Q: What chemical problem does this site pose for a binder?

A: The target, an HI0074-family nucleotidyltransferase substrate-binding protein from an unclassified Synechococcus, offers a mostly helical surface that mixes both charges with polar and hydrophobic side chains. A binder has to cover the greasy parts without leaving buried polar groups unpaired. Every structure and binding effect here is inferred by computation, not observed.

Q: The target sequence is: MAESDVRWLQRLENYGRALGTLERAIQLAQTRALSELEQQGLIQAFEFTHELSWLLLKDFLVNQGVSGISGSRDAVREAVVRELLPAGTETTWMAMIRSRNLTSHSYNPAIAREIADLIVSQSIDALQALQQELQRRAAPPC

The starting binder, a nanobody, is: EVQLVESGGGVVQPGGSLRLSCVASRISISDLIIAWYRQTPGNQRDWLATITMKGSTSYADSVKGRFTVSRDNAKNTVYLQMNSLRPEDTALYYCRDLGYEYWGQGTLVTVSS

Folding the sequences together gives this model.
């Protein structure tokens, strides 16, 4: 078996663990205000989950014979073209890339607070939908 | 992609004022975190001021009290109001969307008698 034949399944497992951590952080934020330290933890969980999300897309697409995916924008665009991601969600995925870029400025407390709020309000549905879709595709056909 | 255009630069006497504009296209300015920078020849770009999505502002010590960043969502514009200008404020001024890392062409401010 070629190494690429199993890589996206391993990535999906790792993605699920990262997404679980992000989900717990978002749930905490929905029950009370986060401390500055907790905001950084939420931001880090988002950074890691988002990184794994586009690497997961890339690994799946490579397994399907796609080449030339060099970054997160490429992975999202190709995933939409191949109906791995719904076409109506491309703007959401591009917004997450913007949010990920903003996290490099999280040393500023006002920016960190606003990024944390943005992550809580915008990101989780698309990330959960990706997990669900690839779990569906990982299931054996009957 | 976000497109940002700076304007409002010019020549002004010491002690004078200018207002710079940063106009966004293809996205609402209220969804951006906008920072102003300036650059003199041979130097790196210096950060001056930031306005966040919710309107929080911050300033470099060198301009605090003299410069004010503000936003007009109806005009899709961020402003930099520069008061009590000094010759050392002479520079090329840029606005930047921190989420995209795009730099505009800049607008030149010259403070001279």
């Amino acid at each position: 078996m070629a190494e690429s034949d199993v890589r996206w399944l391993q990535r999906l497992e790792n993605y699920g663990r990262a997404l679980g951590t992000l989900e717990r952080a978002i749930q905490l934020a929905q029950t009370r205000a986060l401390s500055e330290l907790e905001q950084q933890g939420l931001i880090q969980a988002f950074e890691f989950t988002h990184e794994l999300s586009w690497l997961l897309l890339k690994d799946f697409l490579v397994n399907q014979g796609v080449s030339g995916i060099s970054g997160s924008r490429d992975a999202v665009r190709e995933a939409v073209v191949r109906e791995l991601l719904p076409a109506g969600t491309e703007t959401t995925w591009m917004a997450m890339i913007r949010s990920r870029n903003l996290t490099s400025h999280s040393y500023n407390p006002a920016i960190a607070r606003e990024i944390a709020d943005l992550i809580v309000s915008q990101s989780i549905d698309a990330l959960q939908a990706l997990q669900q879709e690839l779990q569906r595709r990982a299931a054996p056909p009957c | 992609e976000v497109q940002l255009v700076e304007s409002g630069g010019g020549v002004v006497q010491p002690g004078g004022s200018l207002r710079l504009s940063c106009v966004a296209s293809r996205i609402s300015i209220s969804d951006l975190i906008i920072a102003w920078y300036r650059q003199t020849p041979g130097n790196q770009r210096d950060w001056l001021a930031t306005i966040t999505m919710k309107g929080s502002t911050s300033y470099a010590d060198s301009v605090k009290g003299r410069f004010t960043v503000s936003r007009d969502n109806a005009k899709n514009t961020v402003y930099l109001q520069m008061n009590s200008l000094r010759p050392e404020d002479t520079a090329l001024y840029y606005c930047r969307d921190l989420g995209y890392e795009y730099w505009g062409q800049g607008t030149l401010v010259t403070v001279s008698s």

How do they meet?

A: With each chain numbered sequentially, the binder's Ile33, in CDR1, rests against target Leu102 and Ile111. In CDR2, Thr52 and the backbones of Met53 and Lys54 hydrogen-bond to target Glu114, while Lys54 forms a salt bridge with target Asp117. In CDR3, Asp97 pairs with target Arg98, Leu98 lies against target His105, and the Gly99 backbone hydrogen-bonds to target Asn101. All mutations are in the binder, and each mutant is built on and compared with the incumbent, the best design so far.

Q: What would you expect from Thr50→Arg + Gly99→Val?

A: Expect much weaker binding. Thr50, in CDR2, only grazes target Ile111, while Gly99 bonds to target Asn101. The mutant has no reliable pose. Either larger side chain could crowd the interface, but their effects cannot be separated.

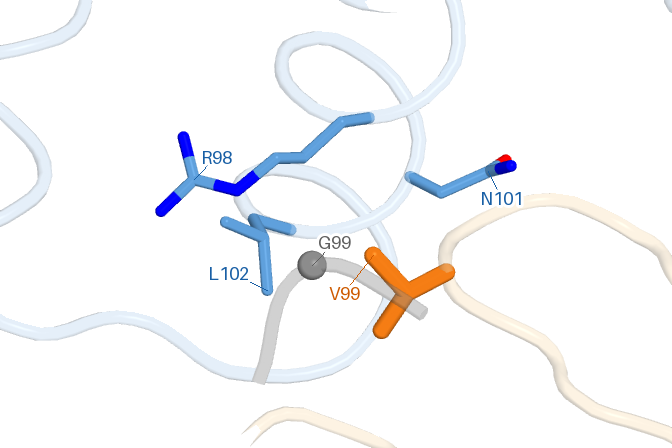
Gly99→Val near target Arg98, Asn101 and Leu102, with the old side chain gray, the new one orange and target residues blue. Each close-up shows one of several predicted models, with close polar atoms joined by dashes; the text counts only contacts that most of the models share.

Q: Is binding impaired by Asp97→Thr + Leu98→Phe?

A: Yes, severely, in the prediction. Threonine lacks the charge that pairs Asp97 with target Arg98, and phenylalanine puts a rigid ring where leucine meets target His105. No dependable pose emerges, and either change could be responsible.

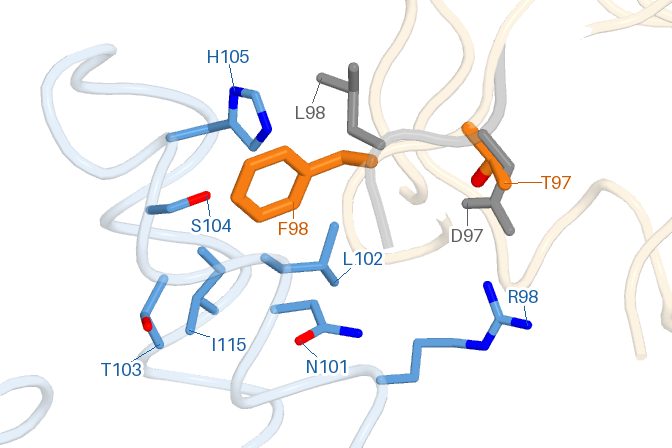
Asp97→Thr + Leu98→Phe, laid onto the incumbent's pose, near target Arg98, Leu102 and His105.

Q: Is the Arg96→Tyr + Leu98→Glu mutant worth pursuing?

A: No, it is predicted to bind far worse. Both CDR3 residues meet target His105, Arg96 only lightly. Together the mutations remove a positive charge and make a hydrophobic contact acidic, and the mutant cannot be placed with confidence.

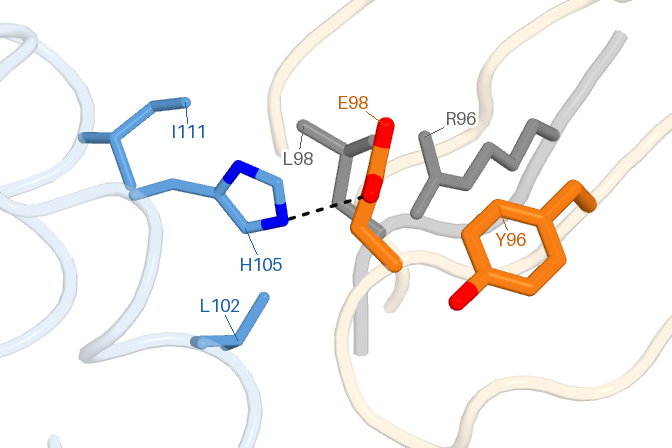
Arg96→Tyr + Leu98→Glu near target Leu102, His105 and Ile111.

Q: What should happen with Gly99→Arg alone?

A: Expect a large loss of binding, with no trustworthy pose. Arginine keeps the backbone atoms that could bond to target Asn101, so the likely trouble is lack of room, or a loop shape that needs glycine's flexibility.

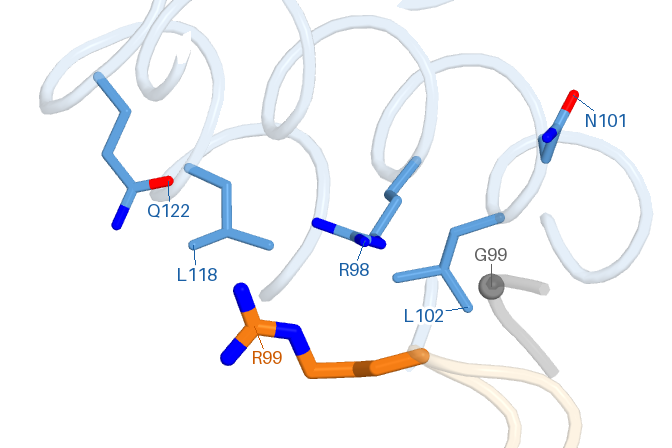
Gly99→Arg near target Arg98, Asn101 and Leu102.

Q: Does Ser56→Gly impair binding?

A: Yes, the modelled binding is weaker. Ser56, in CDR2, brushes target Ala110, Arg113 and Glu114, whereas glycine keeps only the light touch on Glu114. Those small contacts may add up, or glycine may loosen the loop.

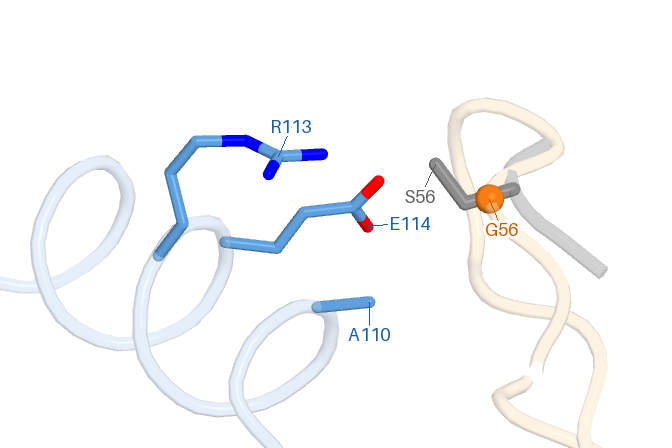
Ser56→Gly near target Ala110, Arg113 and Glu114.

Q: Is Gly99→Ile worth pursuing?

A: No, predicted binding is far worse, and no convincing pose shows the bond to target Asn101. Since uncharged isoleucine fares like arginine, size or backbone geometry is a likelier explanation than charge.

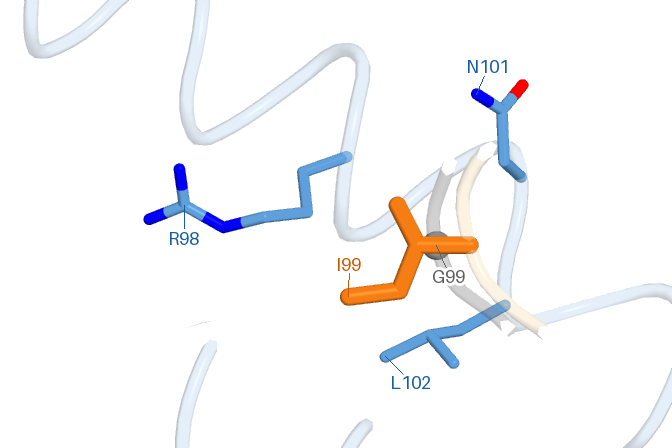
Gly99→Ile near target Arg98, Asn101 and Leu102.

Q: What would you expect from Leu98→Glu by itself?

A: Expect much weaker binding, again without a reliable pose. This mutation is enough to do the damage without Arg96→Tyr. Leucine gives target His105 a nonpolar surface, while a carboxylate there probably sheds water for too little in return.

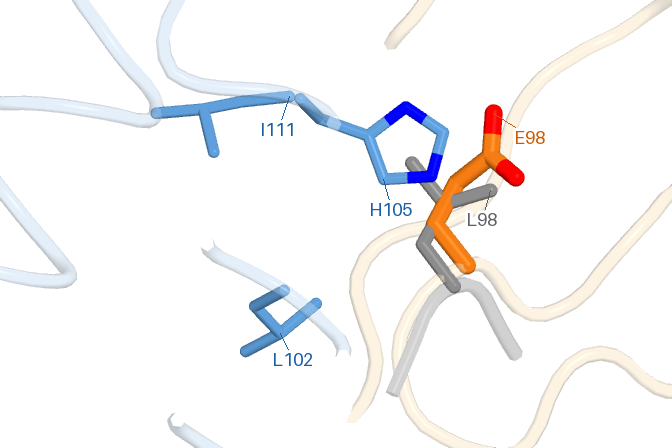
Leu98→Glu near target Leu102, His105 and Ile111.

Q: Is binding impaired by Leu98→Ser + Gly99→Tyr?

A: Yes, the computed loss is large, and the pose becomes uncertain. Serine offers target His105 less surface, and tyrosine adds a ring where glycine bonds to target Asn101. The result fits the earlier losses at both positions but isolates neither.

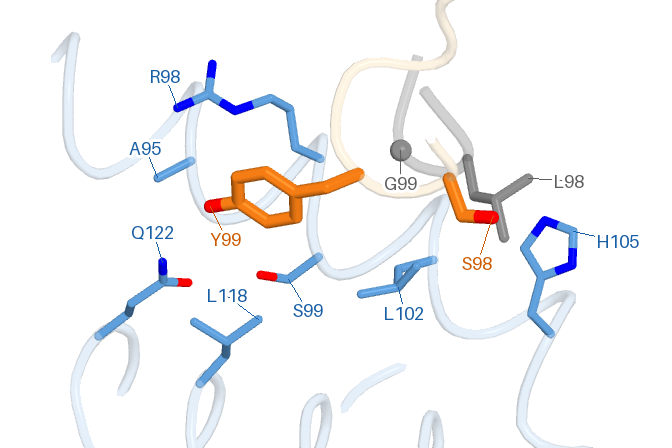
Leu98→Ser + Gly99→Tyr near target Arg98, Leu102 and His105.

Q: Is Ser58→Pro worth pursuing?

A: No, it is predicted to bind worse. In CDR2, proline presses on target Asn108, which serine only skims. Elsewhere, however, binder Ile33 loses its packing with target Ile111, and binder Met53 with target Leu118. Proline's constrained backbone may shift the binder, gaining one contact at the cost of two hydrophobic ones.

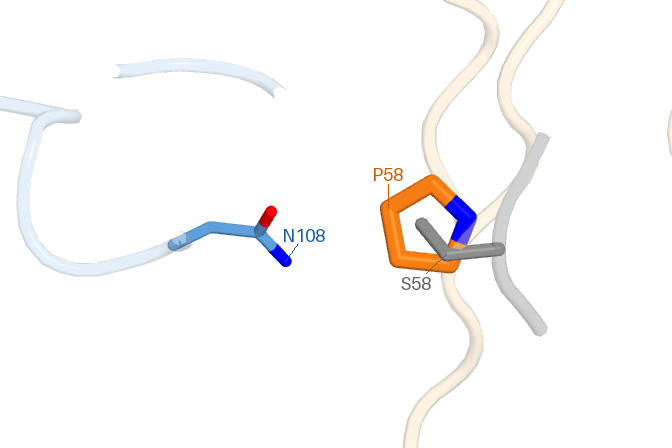
Ser58→Pro beside target Asn108.

Q: What should Thr52→Ile + Gly55→Leu do?

A: Expect far weaker binding, with no credible pose. Isoleucine lacks the hydroxyl with which Thr52 can bond to target Glu114. Gly55 has no lasting target contact, but leucine there could distort the CDR2 turn, so both remain suspects.

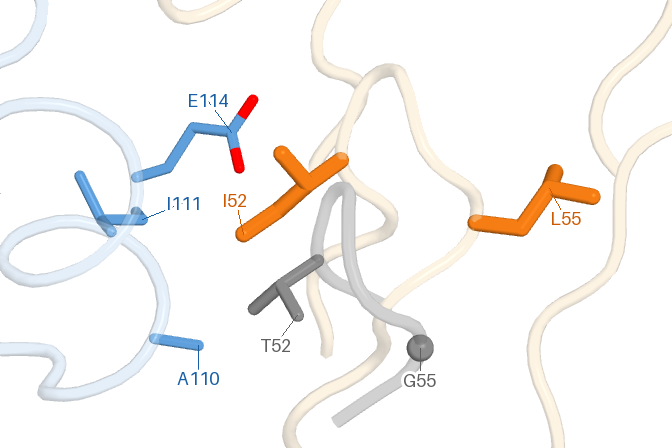
Thr52→Ile + Gly55→Leu near target Ala110, Ile111 and Glu114.

Q: Does Leu98→Lys + Glu101→Gly impair binding?

A: Yes, heavily, according to the prediction, which settles on no pose. Lysine brings a charge to leucine's place against target His105. Binder Glu101 makes no consistent target contact, though glycine there might unsettle CDR3, so lysine cannot take all the blame.

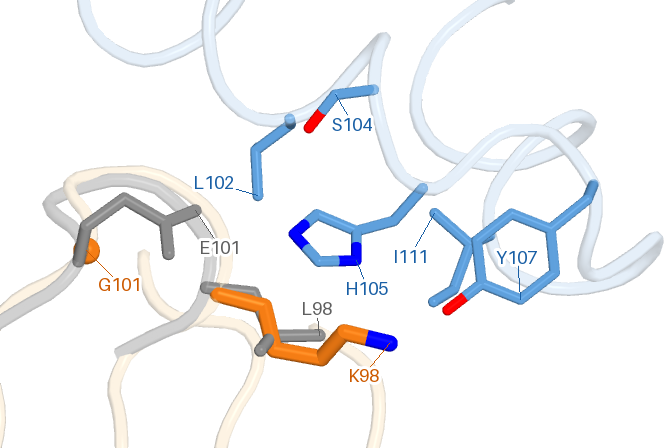
Leu98→Lys + Glu101→Gly, laid onto the incumbent's pose, near target Leu102, His105 and Tyr107.

Q: Is Lys54→Arg worth pursuing?

A: Yes, it is predicted to bind better, and it becomes the incumbent. Arginine keeps the backbone bond and packing with target Glu114 and the salt bridge with target Asp117, and now also lies against Asp117. Its broad guanidinium group probably engages that acid more fully, outweighing the nearby like charge of target Arg113.

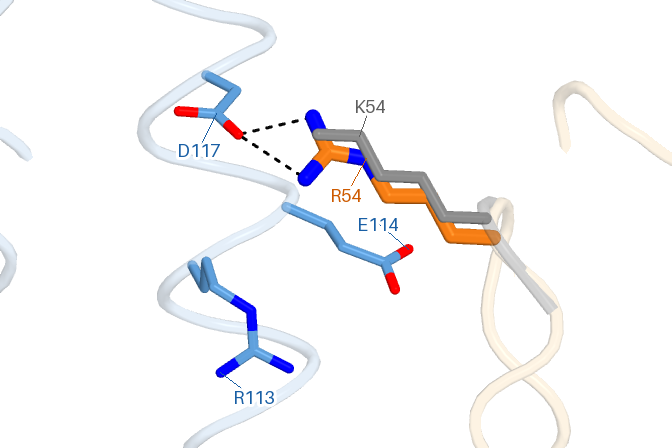
Lys54→Arg near target Arg113, Glu114 and Asp117.

Q: What would you expect from Ser58→Thr?

A: Expect roughly unchanged binding. Threonine turns serine's glancing contact with target Asn108 into a hydrogen bond, but such a bond may merely replace one with water. The incumbent keeps Ser58.

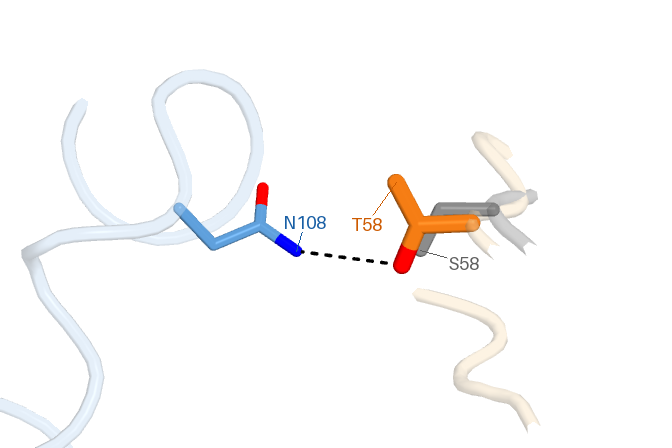
Ser58→Thr beside target Asn108.

Q: Is binding impaired by Ser56→Tyr + Leu98→Phe?

A: Yes, predicted binding falls sharply, leaving no dependable pose. Aromatic rings replace a small serine skimming target Ala110 and Glu114, and the leucine against target His105. Both mutants carrying Phe98 fare badly, which casts suspicion on it, but it never appears alone.

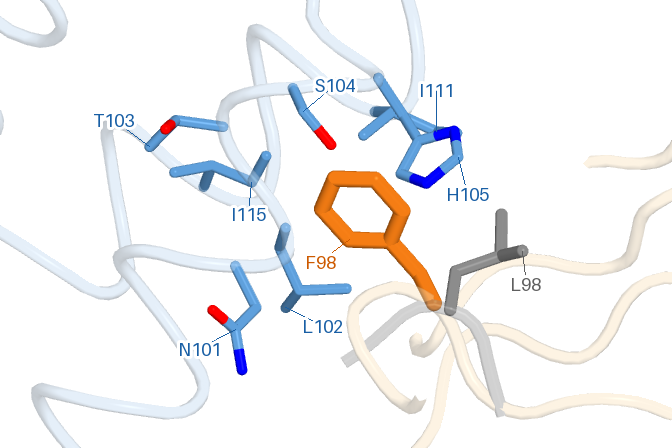
The Leu98→Phe mutation, laid onto the incumbent's pose, near target Leu102, His105 and Ile111.

Q: Is Leu98→Asp worth pursuing?

A: No, modelled binding is far worse, and the mutant cannot be reliably placed. Like glutamate, aspartate trades the hydrophobic contact with target His105 for a carboxylate. Taken together, the substitutions here suggest that both leucine's shape and its nonpolar character matter.

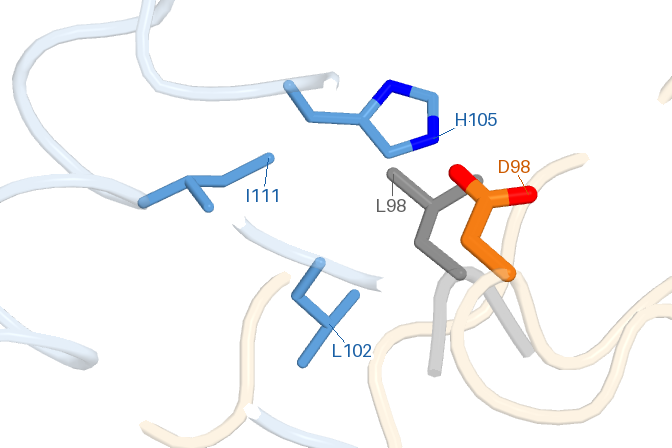
Leu98→Asp near target Leu102, His105 and Ile111.

Q: What would you expect from Asp31→Leu + Tyr100→Ser?

A: Expect stronger binding, making this mutant the incumbent. In CDR1, Asp31 grazes target Arg98, while leucine has no persistent contact. In CDR3, Tyr100 has none either, while serine just reaches target Asn101. These faint contacts do not explain the gain, and neither mutation can be credited alone.

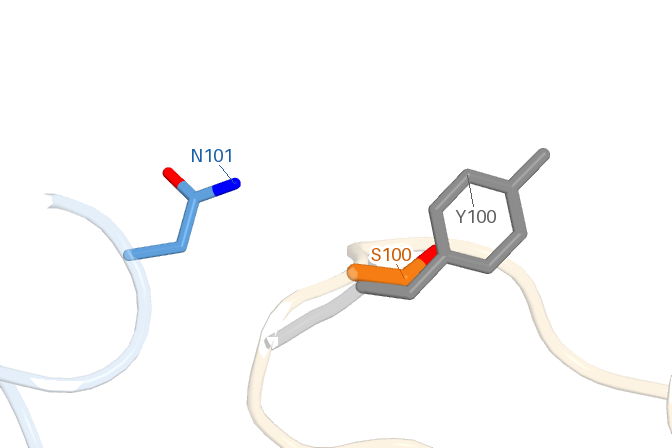
The Tyr100→Ser mutation beside target Asn101.

Q: Which design is best overall?

A: The one carrying Asp31→Leu + Lys54→Arg + Tyr100→Ser: EVQLVESGGGVVQPGGSLRLSCVASRISISLLIIAWYRQTPGNQRDWLATITMRGSTSYADSVKGRFTVSRDNAKNTVYLQMNSLRPEDTALYYCRDLGSEYWGQGTLVTVSS

It is predicted to bind far better than the start, with a confidently modelled interface. In it, binder Glu1, in the framework, forms a salt bridge with target Arg73, and binder Ser58 hydrogen-bonds to target Asn108. The starting salt bridge from binder Asp97 to target Arg98 is no longer among the main contacts.

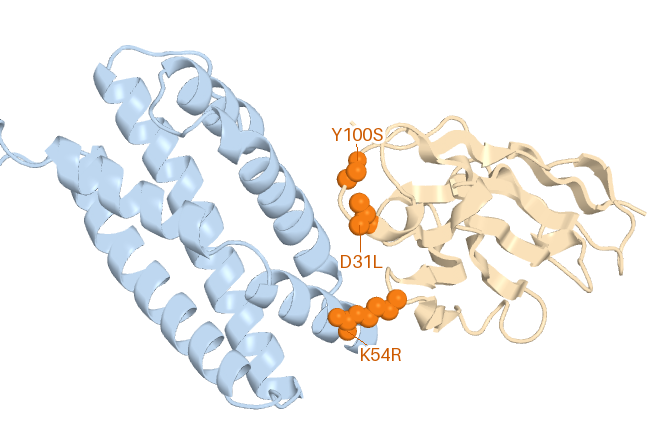
The whole final complex, with the target pale blue, the binder pale orange and side chains that differ from the start as orange spheres.

Q: What does this target want from a binder?

A: The predictions favor a polar CDR2 grip on two target acids. The Thr52 hydroxyl and the backbones of Met53 and Arg54 hold target Glu114, and at binder position 54 arginine suits target Asp117 better than lysine does. Nearby, they favor serine over glycine at binder position 56, and serine or threonine over proline at 58, facing target Asn108.

They also favor keeping binder Leu98 against target His105, and binder Gly99, with no side chain, bonded to target Asn101. Binder Ile33, never varied, supplies hydrophobic cover for target Leu102 and Ile111. Binder Leu31 and Ser100 are supported only as a pair.

The clearest things to avoid are acids at binder position 98 and bulky side chains at 99. Phenylalanine, serine and lysine at 98, and isoleucine at 52, are also suspect, though they appear only alongside other mutations.